Target, cytidine deaminase: MKELAGKIKLTEKEISDYIDEANETLDRAYVPYSKFPVAALLIDQNGKKFKGVNVENASYGVGICAERNVIPTAVTEGMKKIKLLVVTGGTPEPISPCGACRQFISEFSDKDTVIILTNRDKKYKIWSIDELLPYSFGPEDL

Starting binder: NKKEKLRKIRKLLRNLRRDIREGKEDLRYIDGLYEEGEITFEAYLYRTFYVIGSVKEFYEIVKKLIKKIL

Computed backbone of the complex, before any changes:
Amino acid sequence: MKELAGKIKLTEKEISDYIDEANETLDRAYVPYSKFPVAALLIDQNGKKFKGVNVENASYGVGICAERNVIPTAVTEGMKKIKLLVVTGGTPEPISPCGACRQFISEFSDKDTVIILTNRDKKYKIWSIDELLPYSFGPEDL
Amino acid sequence: NKKEKLRKIRKLLRNLRRDIREGKEDLRYIDGLYEEGEITFEAYLYRTFYVIGSVKEFYEIVKKLIKKIL
Repeated sequence: MKELAGKIKLTEKEISDYIDEANETLDRAYVPYSKFPVAALLIDQNGKKFKGVNVENASYGVGICAERNVIPTAVTEGMKKIKLLVVTGGTPEPISPCGACRQFISEFSDKDTVIILTNRDKKYKIWSIDELLPYSFGPEDL
Repeated sequence: NKKEKLRKIRKLLRNLRRDIREGKEDLRYIDGLYEEGEITFEAYLYRTFYVIGSVKEFYEIVKKLIKKIL
């Protein structure tokens, strides 16, 4: 199933270009304490693009991750659903969002949402929301 | 209905267990970076507490969701 999204919806060139675009903003992250940058590229249901980076705070509980930065910005500009989310970071393997960020992503995701986890070296994984968070709580669970 | 609730709860707990496992892996990686001189002690502490805090945050989310299902 994971190959289906990658094979049917995106070419290798498209994936590479989106990863390059996400990595382009990585060094704009505000990470003076950890030195660990993360960036996200979001494409909404209408094809509109948004970028976000993590922004640290001296009190580490106050900082915001790249995903939680970009999603509210997109919502402000009219996003209803994430079509594509690319998350990159300065890790030797593709970055893995924490559970809280996965839950936040799931709120605006559906079965067609494509998630690309990647790094500076452009190693990547393509996941659906069900692969990222096998059970996502949503309105239908009420 | 009870069987469906238990199935959902088991999936939520599996998500939490994965988050804990990945957190442990992150901490081992951070330890390695510090021991190899790749990061300062300040960055080591910041990353360590960030990982622990992230796992704690997700624990609270999962706990709240389970209470809502019960």

All structures and binding outcomes here come from computation, and none has been measured.

## Variant 1: L65S

Binder L65, on helix 2, packs against target F137. With L65S, the binder is predicted to bind about as strongly as the starting design, which remains the parent. Serine still reaches F137, so leucine's hydrophobic bulk seems dispensable here.

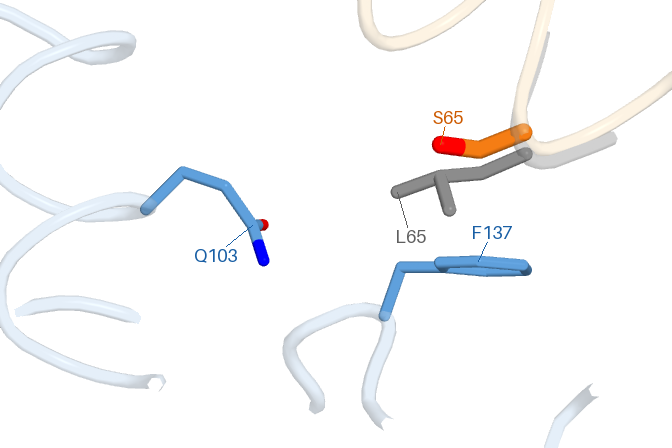
L65S beside target Q103 and F137, with the old side chain gray, the new one orange and target residues blue. Here and below, any dashes link polar atoms that lie close in one sampled model; the text counts only contacts that most of the models share.

## Variant 2: K8F and A43L

Binder K8, on helix 1, packs against target Y135 and forms a salt bridge with D141. Binder A43, on helix 2, touches target S34. The predicted effect of K8F with A43L is weaker binding, and the parent stays. No reliable bound structure emerges. Phenylalanine cannot form the salt bridge, but either mutation could be responsible.

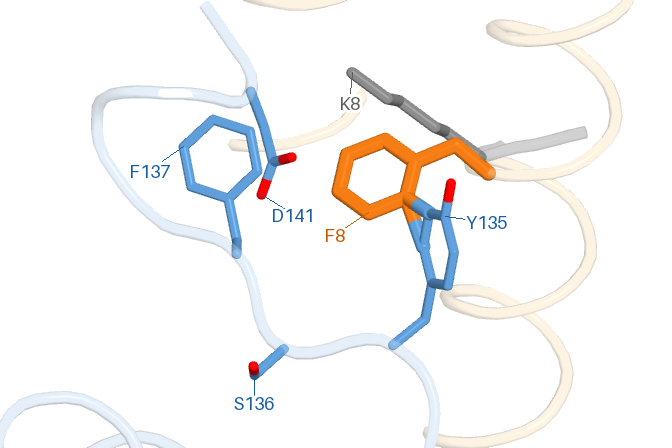
K8F with target Y135, S136, F137 and D141.

## Variant 3: K8H

Histidine alone replaces the binder lysine that meets target Y135 and D141. The binder with K8H is a predicted hit comparable to the parent, and is not kept. H8 only grazes D141, binder L12 leaves Y135, and binder N15 shifts its hydrogen bond from the Y135 backbone to that of P134. The salt bridge appears nonessential in this parent.

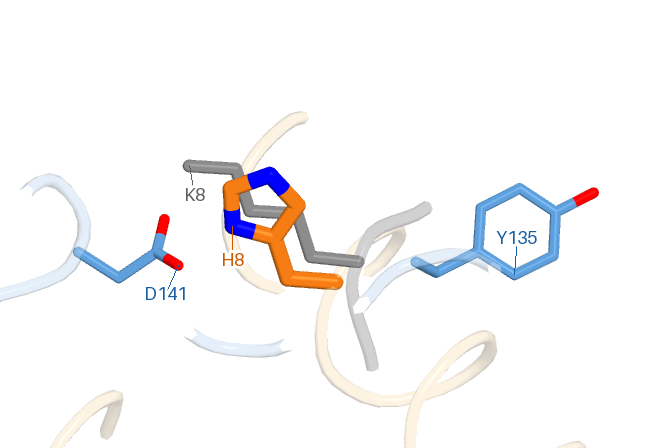
K8H with target Y135 and D141.

## Variant 4: K8R and A43I

These mutations change the binder's contacts with target Y135 and D141 (K8) and with S34 (A43). Carrying both, the binder is expected to attach about as firmly, so the parent stands. R8 keeps the packing and salt bridge and adds a hydrogen bond to Y135, while I43 touches target S34 and K35. The extra contacts bring no clear benefit.

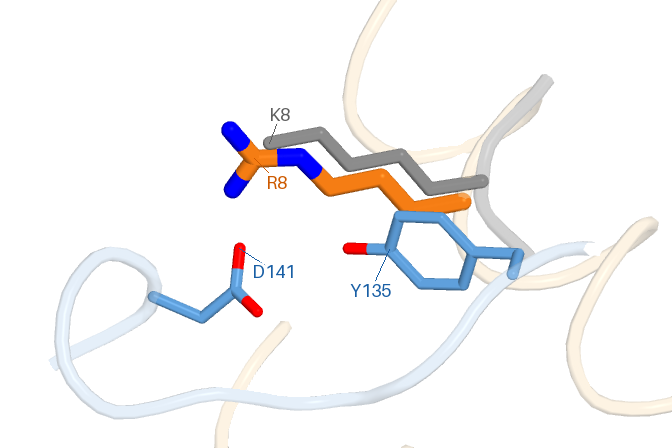
K8R with target Y135 and D141.

## Variant 5: K11S and L45E

Binder K11, on helix 1, packs against target Y135, while L45, on helix 2, has no consistent target contact. The predicted call for K11S with L45E is enhanced binding, and this becomes the parent.

S11 keeps the packing and hydrogen-bonds to the target backbone at P134 and Y135. Binder K8 gains a hydrogen bond to the S136 backbone, and N15 switches its bond from Y135 to P134. Binder L12 leaves Y135, and R47 loses its bond to the S34 backbone. A short hydroxyl side chain plausibly seats helix 1 closer to this loop. E45 makes no steady contact, but its contribution cannot be separated.

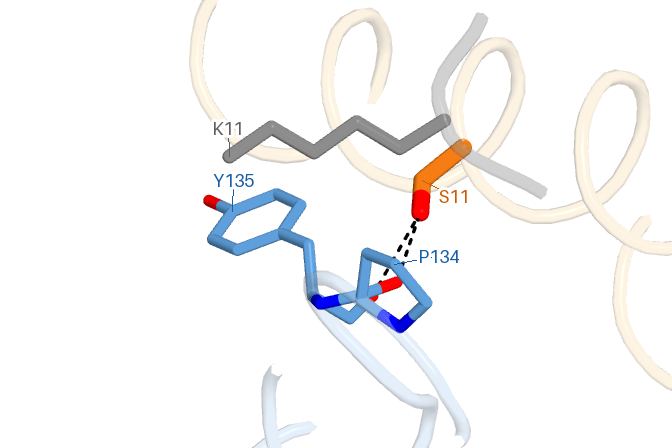
K11S with target P134 and Y135.

## Variant 6: Y46V

Binder Y46, on helix 2, packs against target Y33, S34, E56 and Y60 and hydrogen-bonds to the N57 backbone. If the binder takes Y46V, it is predicted to bind more strongly, and the mutation is carried forward. Valine retains only Y33, S34 and Y60, but binder Y50 now packs against E56 and Y60, and R47 regains its S34 bond. The smaller side chain may make room for its neighbours.

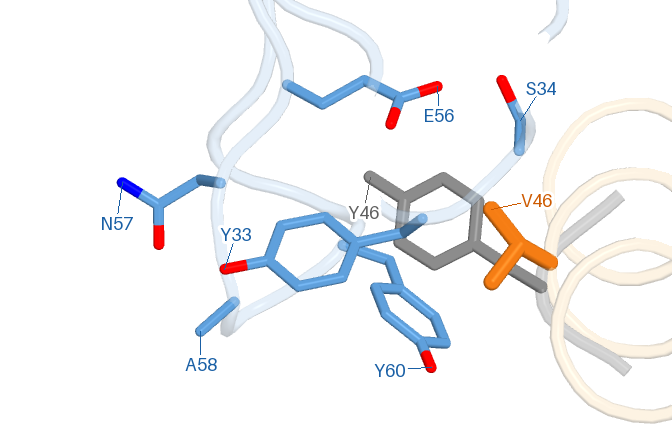
Y46V with target Y33, S34, E56, N57 and Y60.

## Variant 7: L65S

Binder L65 still rests on target F137, now in a parent containing K11S, L45E and Y46V. The modelled effect of L65S is much stronger binding, making this the new parent. S65 keeps the F137 contact, binder L12 gains target S136 and F137, and binder K68 also reaches F137. Removing bulk may let both helices close around that ring. The same mutation was neutral in variant 1, so the benefit apparently depends on the intervening changes.

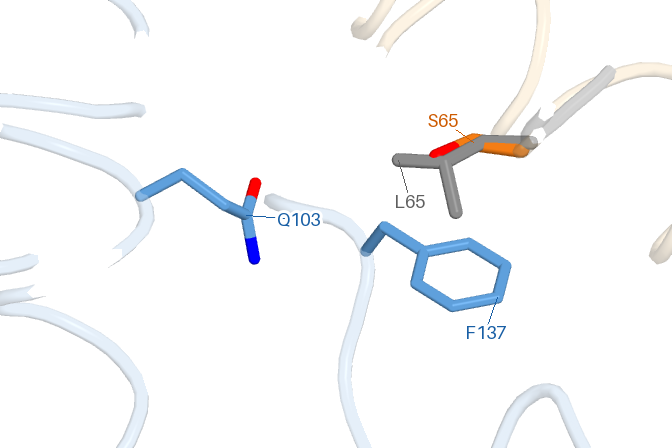
L65S with target Q103 and F137.

## Variant 8: E22F and S65M

Binder E22, on helix 1, hydrogen-bonds to target S96 and forms a salt bridge with R102, while binder S65 touches F137. The binder with E22F and S65M is a far weaker predicted hit, and the parent is retained. F22 merely brushes S96 and R102. M65 packs against target Q103 and F137, and binder R18 bonds to the L132 backbone, but binder L12 loses S136 and F137. Lost charge pairing and crowding near F137 could both contribute.

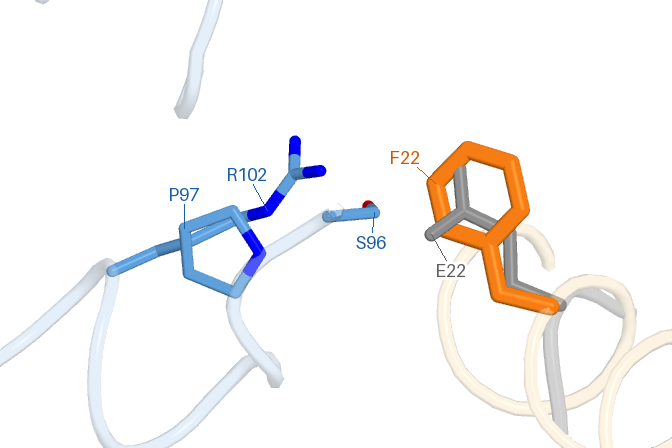
E22F with target S96, P97 and R102.

## Variant 9: V46Y

Binder V46, against target Y33, S34 and Y60, reverts to tyrosine. Carrying V46Y, the binder is expected to attach with about equal firmness, so valine stays. Tyrosine recovers E56 and the N57 backbone bond, while binder Y50 loses E56 and Y60, and R47 loses a bond to the K35 backbone. These arrangements seem to trade evenly now, suggesting that valine's earlier advantage depended on context.

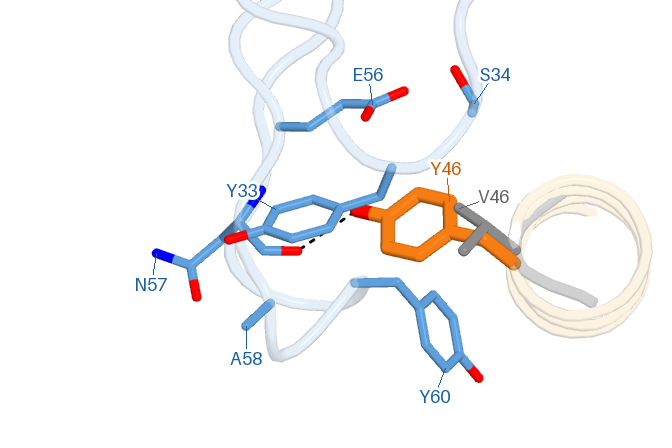
V46Y with target Y33, S34, E56, N57 and Y60.

## Variant 10: S11I

Binder S11 hydrogen-bonds to the target backbone at P134 and Y135. The predicted call for S11I is sharply reduced binding, and serine stays. Isoleucine packs against both residues but bonds to neither. Binder K8 loses its S136 bond and a salt bridge with target E140, and binder L12 leaves S136. This single mutation suggests that hydrophobic packing cannot replace a small hydrogen-bond donor here.

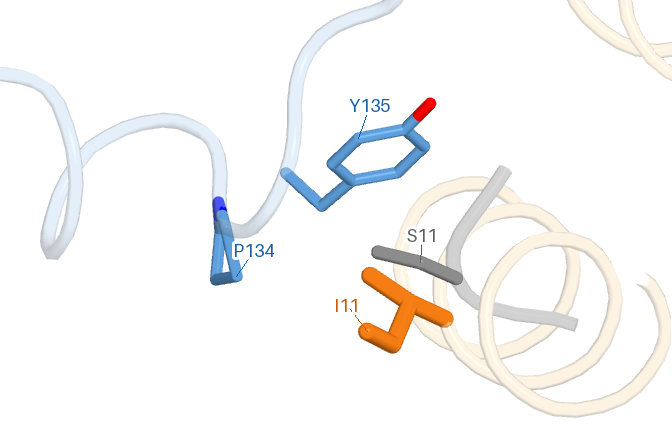
S11I with target P134 and Y135.

## Variant 11: E22A and S54K

Binder E22 pairs with target S96 and R102, and binder S54, on helix 2, packs against C98. With E22A and S54K, the binder is predicted to bind far less strongly, leaving the parent unchanged. No dependable bound structure results. Alanine lacks the carboxylate, and lysine may be too long beside C98, but neither effect is isolated.

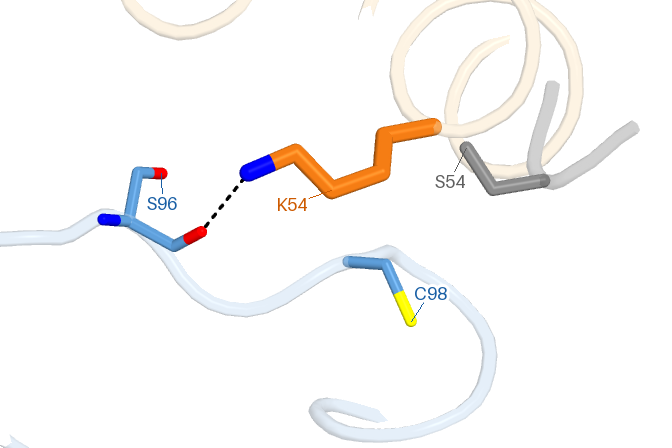
S54K with target S96 and C98.

## Variant 12: N15F

Binder N15, on helix 1, packs against target L133 and hydrogen-bonds to the P134 backbone. The computed effect of N15F is much weaker binding, so it is dropped. F15 instead packs against E131 and P134. Binder L12 gains target P134 and Y135, and binder R18 reaches W127, while K8 loses its S136 bond and its salt bridges with E140 and D141. The ring, unable to replace the amide's hydrogen bond, seems to displace helix 1.

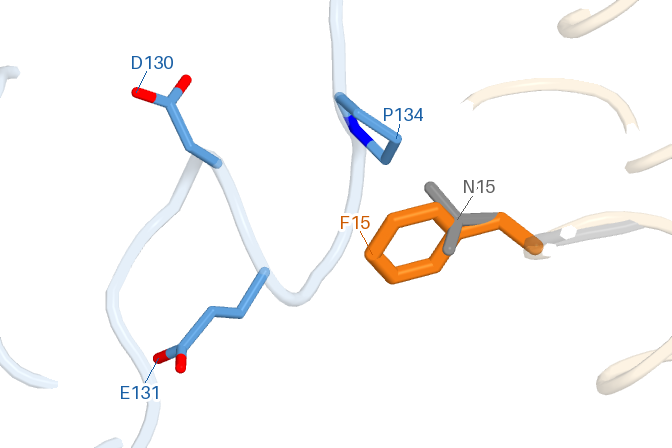
N15F with target D130, E131 and P134, the old binder superimposed on the new pose.

## Variant 13: E4I and N15T

Binder E4, early in helix 1, grazes target Y135, and binder N15 meets L133 and the P134 backbone. The binder with E4I and N15T is a far weaker predicted hit, and is set aside. I4 has no steady contact, and T15 keeps L133 without the hydrogen bond. Binder K8 loses its S136 bond, and L12 loses S136 and F137. Threonine may be too short to reach the backbone, although E4I could share responsibility.

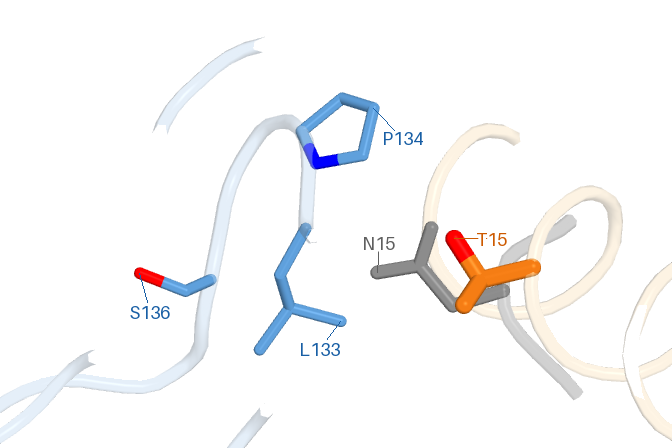
N15T with target L133, P134 and S136.

## Variant 14: S65K

Lysine alone replaces binder S65, which touches target F137. Carrying S65K, the binder is expected to attach far less firmly, and serine is retained. K65 keeps F137 and adds a hydrogen bond to target Q103, yet binder K8 loses its S136 bond and E140 salt bridge, and L12 leaves S136. As with methionine, a long side chain here may hold helix 1 away from the loop.

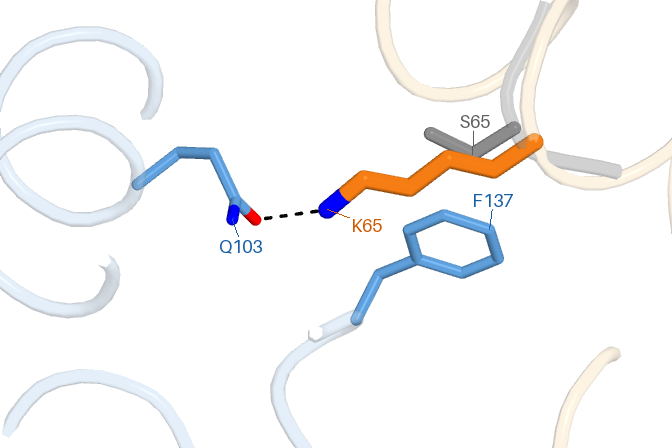
S65K with target Q103 and F137.

## Variant 15: R18F and E57Y

Binder R18, on helix 1, lies against target R102 despite their like charges. Binder E57, on helix 2, forms a salt bridge with target R68 and packs against A100. The predicted call for R18F with E57Y is greatly reduced binding, and the parent stays. The complex has no trustworthy structure. Losing the salt bridge or adding two rings may outweigh any relief of repulsion.

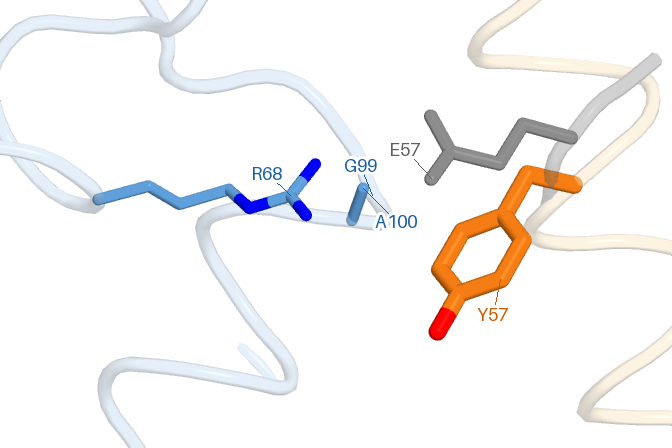
E57Y with target R68, G99 and A100.

## Variant 16: E4K and K68R

Binder E4 grazes target Y135, and binder K68, near the end of helix 2, packs against F137 and L142. With E4K and K68R, the binder is predicted to bind about as strongly, and neither is kept. K4 still only brushes Y135, while R68 of the binder keeps F137 but loses L142. These peripheral positions appear to tolerate this pair.

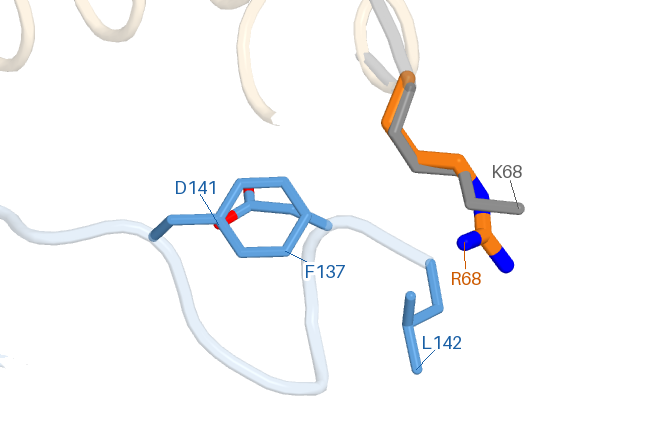
K68R with target F137, D141 and L142.

## What the predictions favor

The best design is variant 7, carrying K11S, L45E, Y46V and L65S. It has a confidently modelled interface and far stronger predicted binding than the start.

Final binder: NKKEKLRKIRSLLRNLRRDIREGKEDLRYIDGLYEEGEITFEAYEVRTFYVIGSVKEFYEIVKKSIKKIL

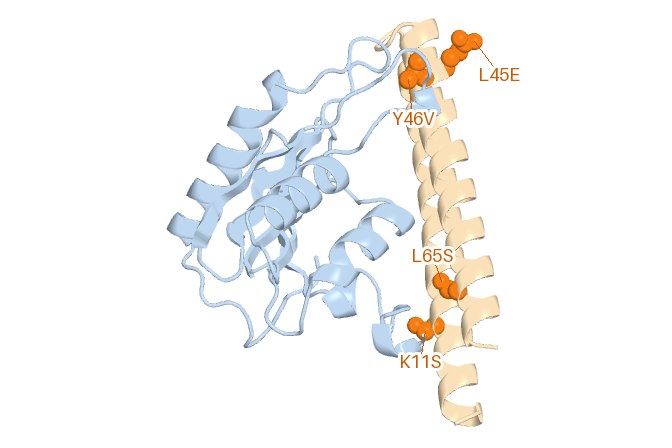
The final complex, with the target pale blue, the binder pale orange and side chains that differ from the start as orange spheres.

The predictions favor a close fit to the target's L133 to F137 loop. Binder S11 and N15 supply compact hydrogen-bond donors for its backbone, K8 pairs with nearby E140 and D141, and a small S65 appears to let L12 and K68 gather around F137. Isoleucine at 11, phenylalanine at 15 and lysine at 65 are each strongly disfavored.

Elsewhere, the models favor keeping acidic binder E22 and E57 opposite target R102 and R68, and a small residue at 54 beside C98, though these positions were changed only in paired mutations. Against target Y33, S34 and Y60, binder position 46 accepts valine or tyrosine. Throughout, avoid adding bulk that gains a local contact at the cost of the hydrogen bonds along helix 1.